# Substitutions in a nanobody modelled against an Ancylobacter DUF930 domain-containing protein

Target sequence: MIRATRMLSEQALDSPRSRGLRRSLATLAGDERMAQLCDLEAMEQVQAWNASFQPDRLVDYALSDTRMEGDTLVAHGGAFRSRRQWYEISFRCELDPSQRKVIGFAFHVGEAIPRDEWAIDNLAASR

Starting nanobody (VHH): QVQLQESGGGLVQAGGSLRLSCAASGNLSGLLRMGWYRQAPGKERELVAGIIRNGRAGYADSVKGRFTISRDNAKNTVYLQMNSLKPEDTAVYYCAVYLVVDEEYFEKYTYWGQGTQVTVSS

Predicted structure:
Amino acid sequence: MIRATRMLSEQALDSPRSRGLRRSLATLAGDERMAQLCDLEAMEQVQAWNASFQPDRLVDYALSDTRMEGDTLVAHGGAFRSRRQWYEISFRCELDPSQRKVIGFAFHVGEAIPRDEWAIDNLAASR
Amino acid sequence: QVQLQESGGGLVQAGGSLRLSCAASGNLSGLLRMGWYRQAPGKERELVAGIIRNGRAGYADSVKGRFTISRDNAKNTVYLQMNSLKPEDTAVYYCAVYLVVDEEYFEKYTYWGQGTQVTVSS
Repeated sequence: MIRATRMLSEQALDSPRSRGLRRSLATLAGDERMAQLCDLEAMEQVQAWNASFQPDRLVDYALSDTRMEGDTLVAHGGAFRSRRQWYEISFRCELDPSQRKVIGFAFHVGEAIPRDEWAIDNLAASR
Repeated sequence: QVQLQESGGGLVQAGGSLRLSCAASGNLSGLLRMGWYRQAPGKERELVAGIIRNGRAGYADSVKGRFTISRDNAKNTVYLQMNSLKPEDTAVYYCAVYLVVDEEYFEKYTYWGQGTQVTVSS
């Protein structure tokens, strides 16, 4: 388990390349908005933790639904895609009381997911 | 601690059917996936079918359309219905359960059954 010491999603959202994501967040319901913020934080934290990863997609419910514990979103069965390969990820993402900002994040990057498991893990084939 | 009890293997003629069962006991609150793997002599163990906690099932290409995985949540039992069996399906079939064993540290573990022999005669 890795506990982040600095949140990265707020700065990532301010970048010009995040214009589409900012527009999407403005139209989402609260729980969907929280998931998108946490997914962004997760991808930024993975890349910051190990620069060989270039996450470009994350499915936080790949094996199991997420759950809320107060203002904390918990994903035990998530997956992210980097360089056309899917990897397991688990995370705990704490939001502020307004649920607009990530204020705490802990995660674990697991194994690469074998291709024959992508269909059952709710993952899109890359080719 | 999870224990798996497999049953339903045996000898069957090509074109026949078998139904494998795997009853899981112990703490399954962290379940992520249940499934069946098989290993033929001289080959590596391969995924046959799996079902994740969300209920989605998936299959190896070699068994699609012939095998069906299902789960009885009340009994914590997973089934593999195997139809149109071929000699190439001859293997030891293993039940496997993948689950979270420590939520604080995100630790996960795979429990394996002892295996059940399936033999398909031509």

The site on the DUF930 protein comprised a largely acidic helix (Asp116 to Asp121), strands bearing Arg67, Glu88 and Arg92, and loops around Leu63 and His76. All structures and binding outcomes described here were computed, not measured. Numbering is sequential along each chain and follows no antibody scheme. Each step changed the working design, meaning the best nanobody so far, and was judged against it.

## Step 1: p.Leu32Met + p.Glu103Asp

This pair was predicted to be strongly deleterious and was dropped. CDR1 Leu32 had rested against target Leu63, while CDR3 Glu103 had formed a salt bridge with target Arg67. The shorter aspartate may have struggled to reach that arginine, but the variant could not be placed reliably, and neither change was isolated.

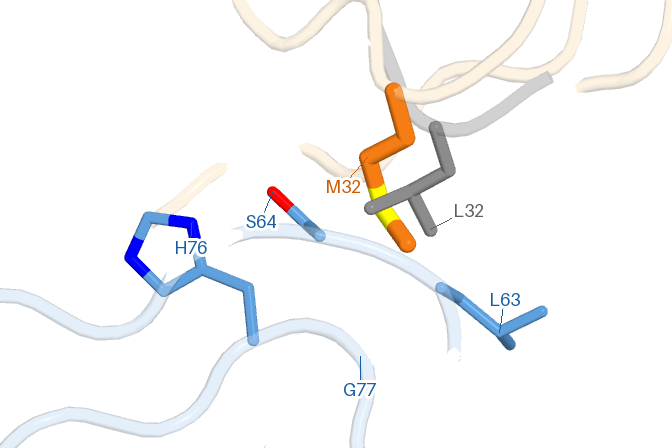
Binder p.Leu32Met with target Leu63, Ser64 and His76, showing the old side chain in gray, the new in orange and target residues in blue. These views use one predicted model apiece and draw its polar contacts as dashes; only those that persist from model to model count as bonds in the text.

## Step 2: p.Arg33Ile + p.Lys108Ser

These changes, predicted to be very harmful, were discarded. CDR1 Arg33 had formed salt bridges with target Glu117 and Asp121. CDR3 Lys108 had paired with target Glu88 and hydrogen-bonded to Ser90 and the His76 backbone. No dependable complex emerged, plausibly because isoleucine and serine offered those acidic residues no countercharge.

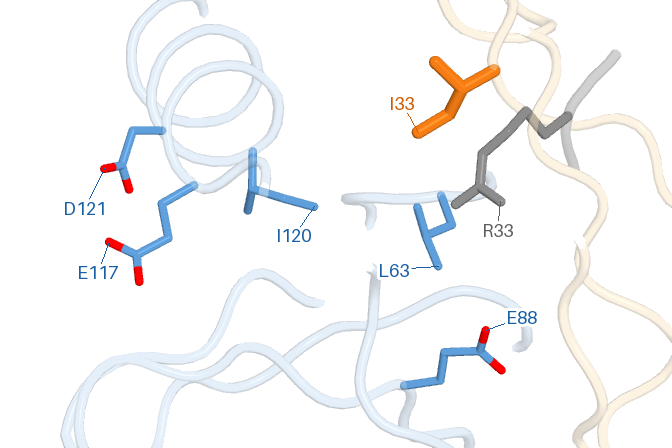
Binder p.Arg33Ile with target Glu117, Ile120 and Asp121.

## Step 3: p.Gly50Asp

Aspartate at this CDR2 position was predicted to be deleterious and was not kept. Gly50 had only grazed target Ile120. The variant's placement was uncertain, but added bulk and negative charge probably suited the acidic helix poorly.

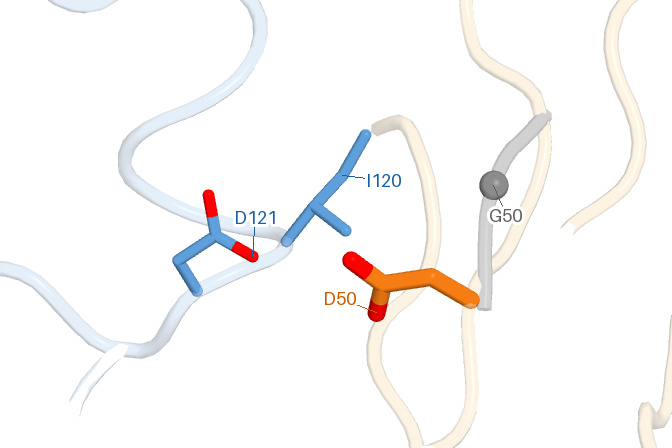
Binder p.Gly50Asp with target Ile120 and Asp121.

## Step 4: p.Glu103Asp + p.Tyr105Asp

The CDR3 aspartates were predicted to be highly harmful and were rejected. Besides pairing with target Arg67, binder Glu103 had lain against His76 and near the like-charged Glu69, while binder Tyr105 had contacted target Met1. Shortening one side chain and charging the other may have unsettled this arrangement, although no trustworthy structure showed how.

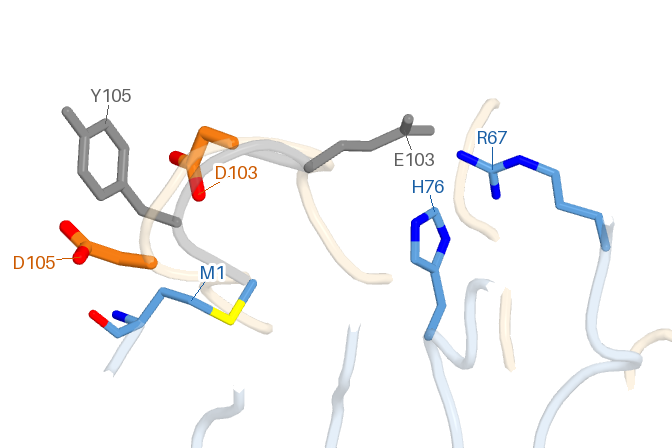
Binder p.Glu103Asp + p.Tyr105Asp with target Met1, Arg67 and His76.

## Step 5: p.Tyr98Arg + p.Glu103Asp

A deleterious effect was predicted, so the starting sequence remained the working design. CDR3 Tyr98 had lain against target Leu63 and Glu88, hydrogen-bonding to the latter. Arginine could in principle pair with Glu88, but it removed the aromatic ring while binder position 103 was again shortened. The new contacts could not be established.

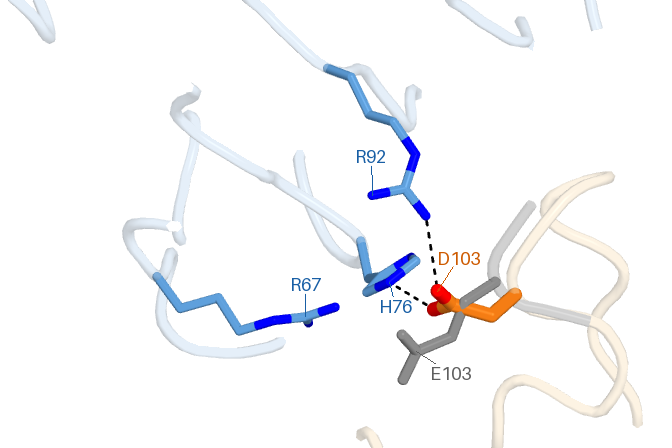
Binder p.Glu103Asp with target Arg67, His76 and Arg92.

## Step 6: p.Tyr98Lys

Lysine was predicted to be harmful and was not retained. It formed a salt bridge with target Glu88 but gave up the tyrosine's contact with Leu63. CDR2 contacts also rearranged: binder Asn54 gained a hydrogen bond to target Asp65, while binder Ile52 lost target Ile120. A charge pair apparently could not replace the tyrosine's combination of packing and hydrogen bonding.

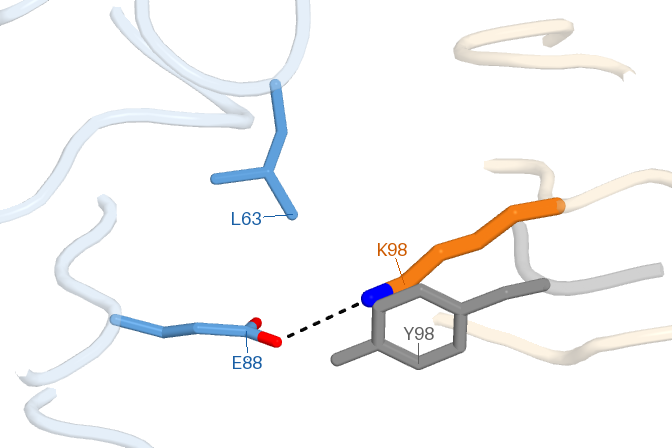
Binder p.Tyr98Lys with target Leu63 and Glu88.

## Step 7: p.Ile52Leu + p.Tyr105Asn

This pair was predicted to be beneficial and entered the working design. CDR2 Leu52 sat against target Leu63 and Ile120, as isoleucine had. Binder Asn105 only brushed target Met1, and binder Arg53 no longer lay against target Ser64. Leucine's different branching may have fitted the hydrophobic patch better, but the contacts did not explain the gain, and neither change could be credited alone.

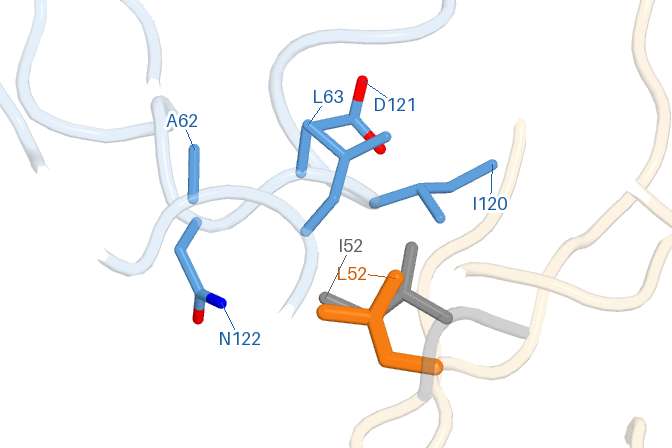
Binder p.Ile52Leu with target Leu63 and Ile120.

## Step 8: p.Glu107Lys

The CDR3 charge reversal was predicted to be helpful and was carried forward. Neither residue made a persistent target contact, although the backbone of framework Leu47 gained a hydrogen bond to target Asp116. A more positive binder may have complemented the acidic parts of the site from a distance.

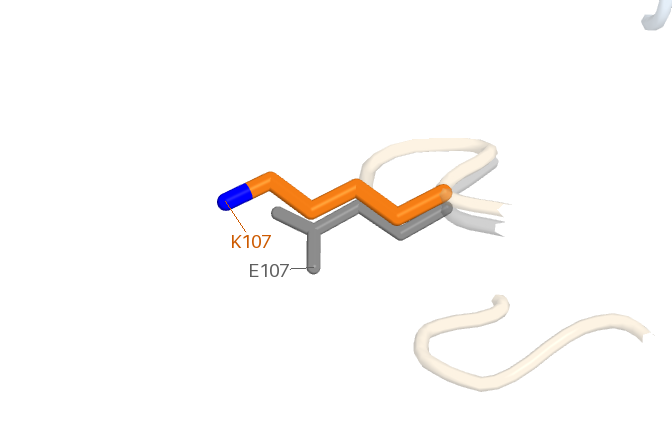
Binder p.Glu107Lys, with no target residue near enough to draw.

## Step 9: p.Gly58Ala + p.Tyr98Lys

Predicted to be deleterious, this combination was set aside. CDR2 Ala58 met target Ala119 and Ile120, where glycine had scarcely reached Ile120, but binder Leu47 lost contact with that isoleucine. Binder Lys98 paired with target Glu88 and this time also touched Leu63. Together with step 6, this suggested that a flexible chain was a poor substitute for the ring even when it reached the same partners.

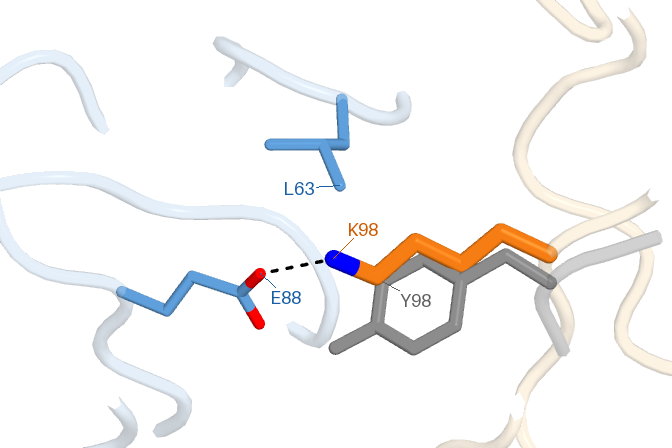
Binder p.Tyr98Lys beside target Leu63 and Glu88.

## Step 10: p.Arg33Leu + p.Phe106Tyr

These changes were predicted to be severely harmful and were dropped. Leucine could not reproduce the salt bridges of binder Arg33. CDR3 Phe106 had nestled among target Met1, His76, Ser90 to Arg92 and Ala106 to His108, where an added hydroxyl might be hard to accommodate. The binding geometry was unresolved, and either change could have been responsible.

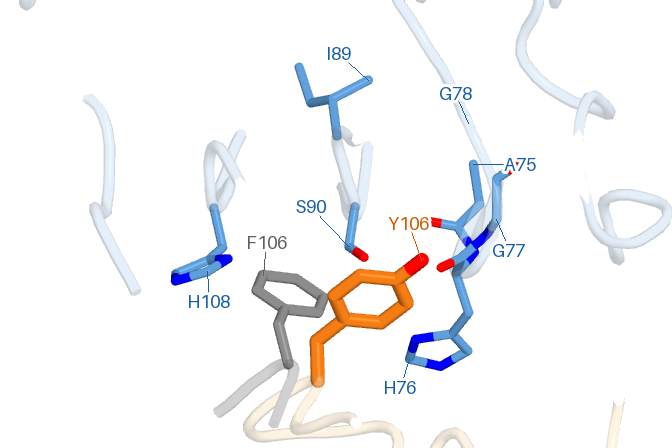
Binder p.Phe106Tyr, overlaid on the earlier design's pose, with target His76, Ser90 and His108.

## Step 11: p.Arg56Asn + p.Tyr109Lys

A beneficial effect was predicted, and both changes were adopted. In the working design, CDR2 Arg56 had simply leaned on target Asn122, whereas Asn56 hydrogen-bonded to the backbone of target Ala119 and Ile120. The bond between binder Leu47 and target Asp116 disappeared, and CDR3 position 109 had no stable contact before or after. The short amide seemed well matched to the helix backbone, though its contribution was not isolated.

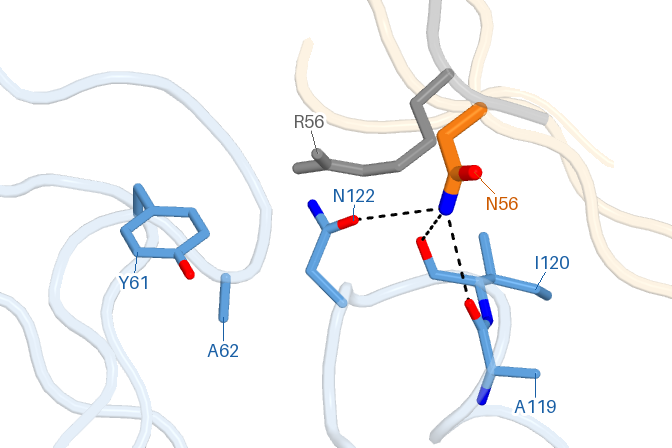
Binder p.Arg56Asn with target Ala119, Ile120 and Asn122.

## Step 12: p.Gly50Ala

Alanine was predicted to be harmful, so glycine stayed. The new methyl group made fuller contact with target Ile120, but binder Leu32 lost target Leu63. As aspartate had also fared poorly, this position probably left little room for a side chain.

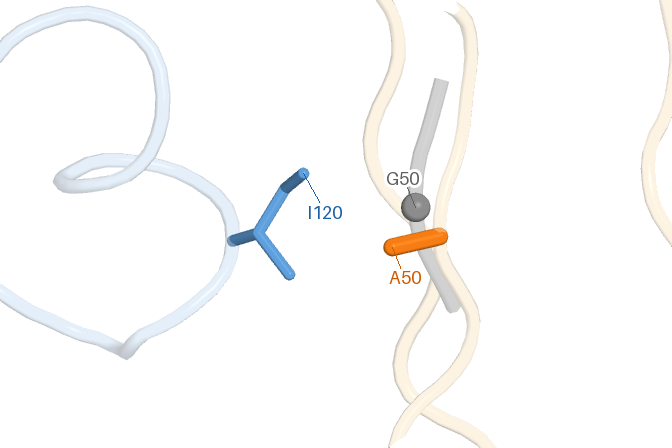
Binder p.Gly50Ala with target Ile120.

## Step 13: p.Gly58Val + p.Glu104Pro

The pair was predicted to be strongly deleterious and was rejected. Binder Val58 lost even the glycine's faint contact with target Ile120. CDR3 Pro104 only skimmed target Met1 and Arg92, without the backbone hydrogen bond that Glu104 had made to Arg92. A new bond from binder Glu103 to target His76 did not compensate. Proline's rigidity and missing amide hydrogen offered a plausible cause, although valine may have contributed.

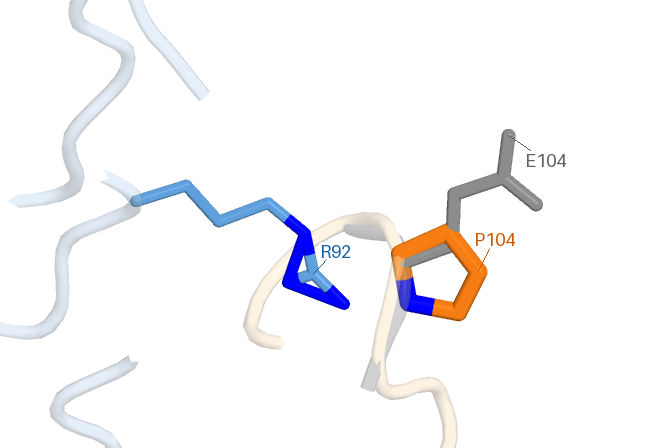
Binder p.Glu104Pro with target Arg92.

## Step 14: p.Asn56Gln

This change was predicted to be neutral, and asparagine was retained. The longer amide kept the hydrogen bond to the target Ile120 backbone and exchanged the one to Ala119 for one to Asn122, apparently an even trade.

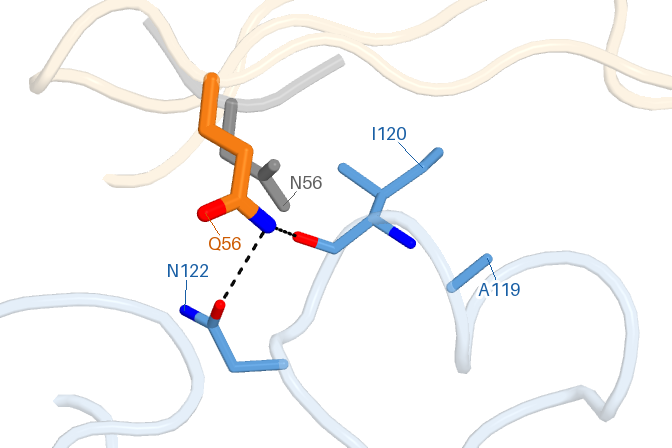
Binder p.Asn56Gln with target Ala119, Ile120 and Asn122.

## Step 15: p.Leu52Trp

Tryptophan was predicted to be very harmful and was discarded. It kept target Leu63 but lost Ile120, and the nanobody shifted. Binder Arg33 lost its salt bridges, binder Leu32 left target Leu63, and binder Asp61 approached the like-charged target Asp116. The indole was probably too large for a space that accepted leucine or isoleucine.

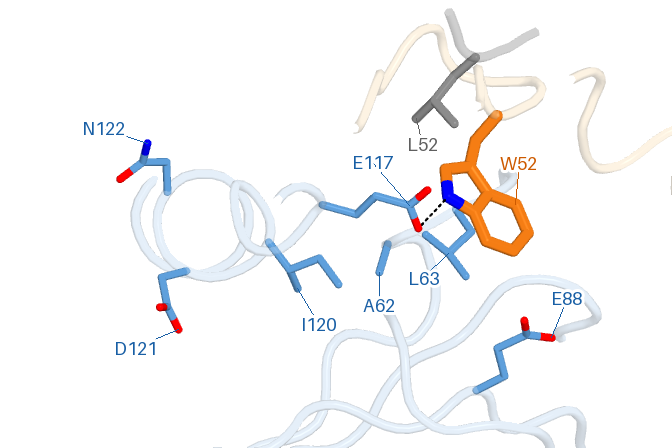
Binder p.Leu52Trp with target Leu63, Glu117, Ile120 and Asp121.

## Final design: p.Ile52Leu + p.Arg56Asn + p.Tyr105Asn + p.Glu107Lys + p.Tyr109Lys

The best design combined steps 7, 8 and 11. Together, these changes were predicted to be strongly beneficial relative to the start, and the interface was modelled with confidence.

Final sequence: QVQLQESGGGLVQAGGSLRLSCAASGNLSGLLRMGWYRQAPGKERELVAGILRNGNAGYADSVKGRFTISRDNAKNTVYLQMNSLKPEDTAVYYCAVYLVVDEENFKKKTYWGQGTQVTVSS

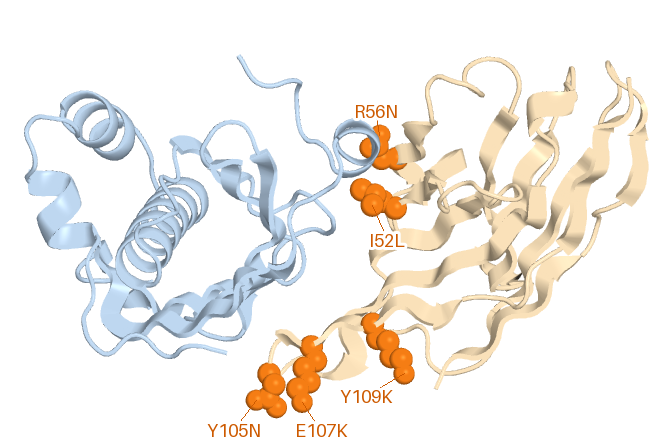
The final complex, with the target in pale blue, the binder in pale orange and side chains that differ from the start as orange spheres.

## What the predictions favored

Against the target's acidic residues, the predictions favored positive charge at binder Arg33 (facing Glu117 and Asp121) and Lys108 (facing Glu88), although both were changed only alongside other positions. Target Leu63 and Ile120 suited a medium-sized aliphatic residue at binder position 52, with Leu32 and the Tyr98 ring also covering Leu63. Either asparagine or glutamine at binder position 56 engaged the helix backbone. In CDR3, the best model kept the enclosed Phe106 ring, the reach of Glu103 to target Arg67, and backbone bonds from positions 103 and 104 to target Arg92. Position 105 did not need a ring, and lysine was preferred to glutamate at 107.

Single changes argued against alanine or aspartate at binder position 50, tryptophan at 52 and lysine at 98. Paired changes argued, less specifically, against enlarging Gly58, shortening Glu103, placing proline at 104 or adding a hydroxyl to Phe106.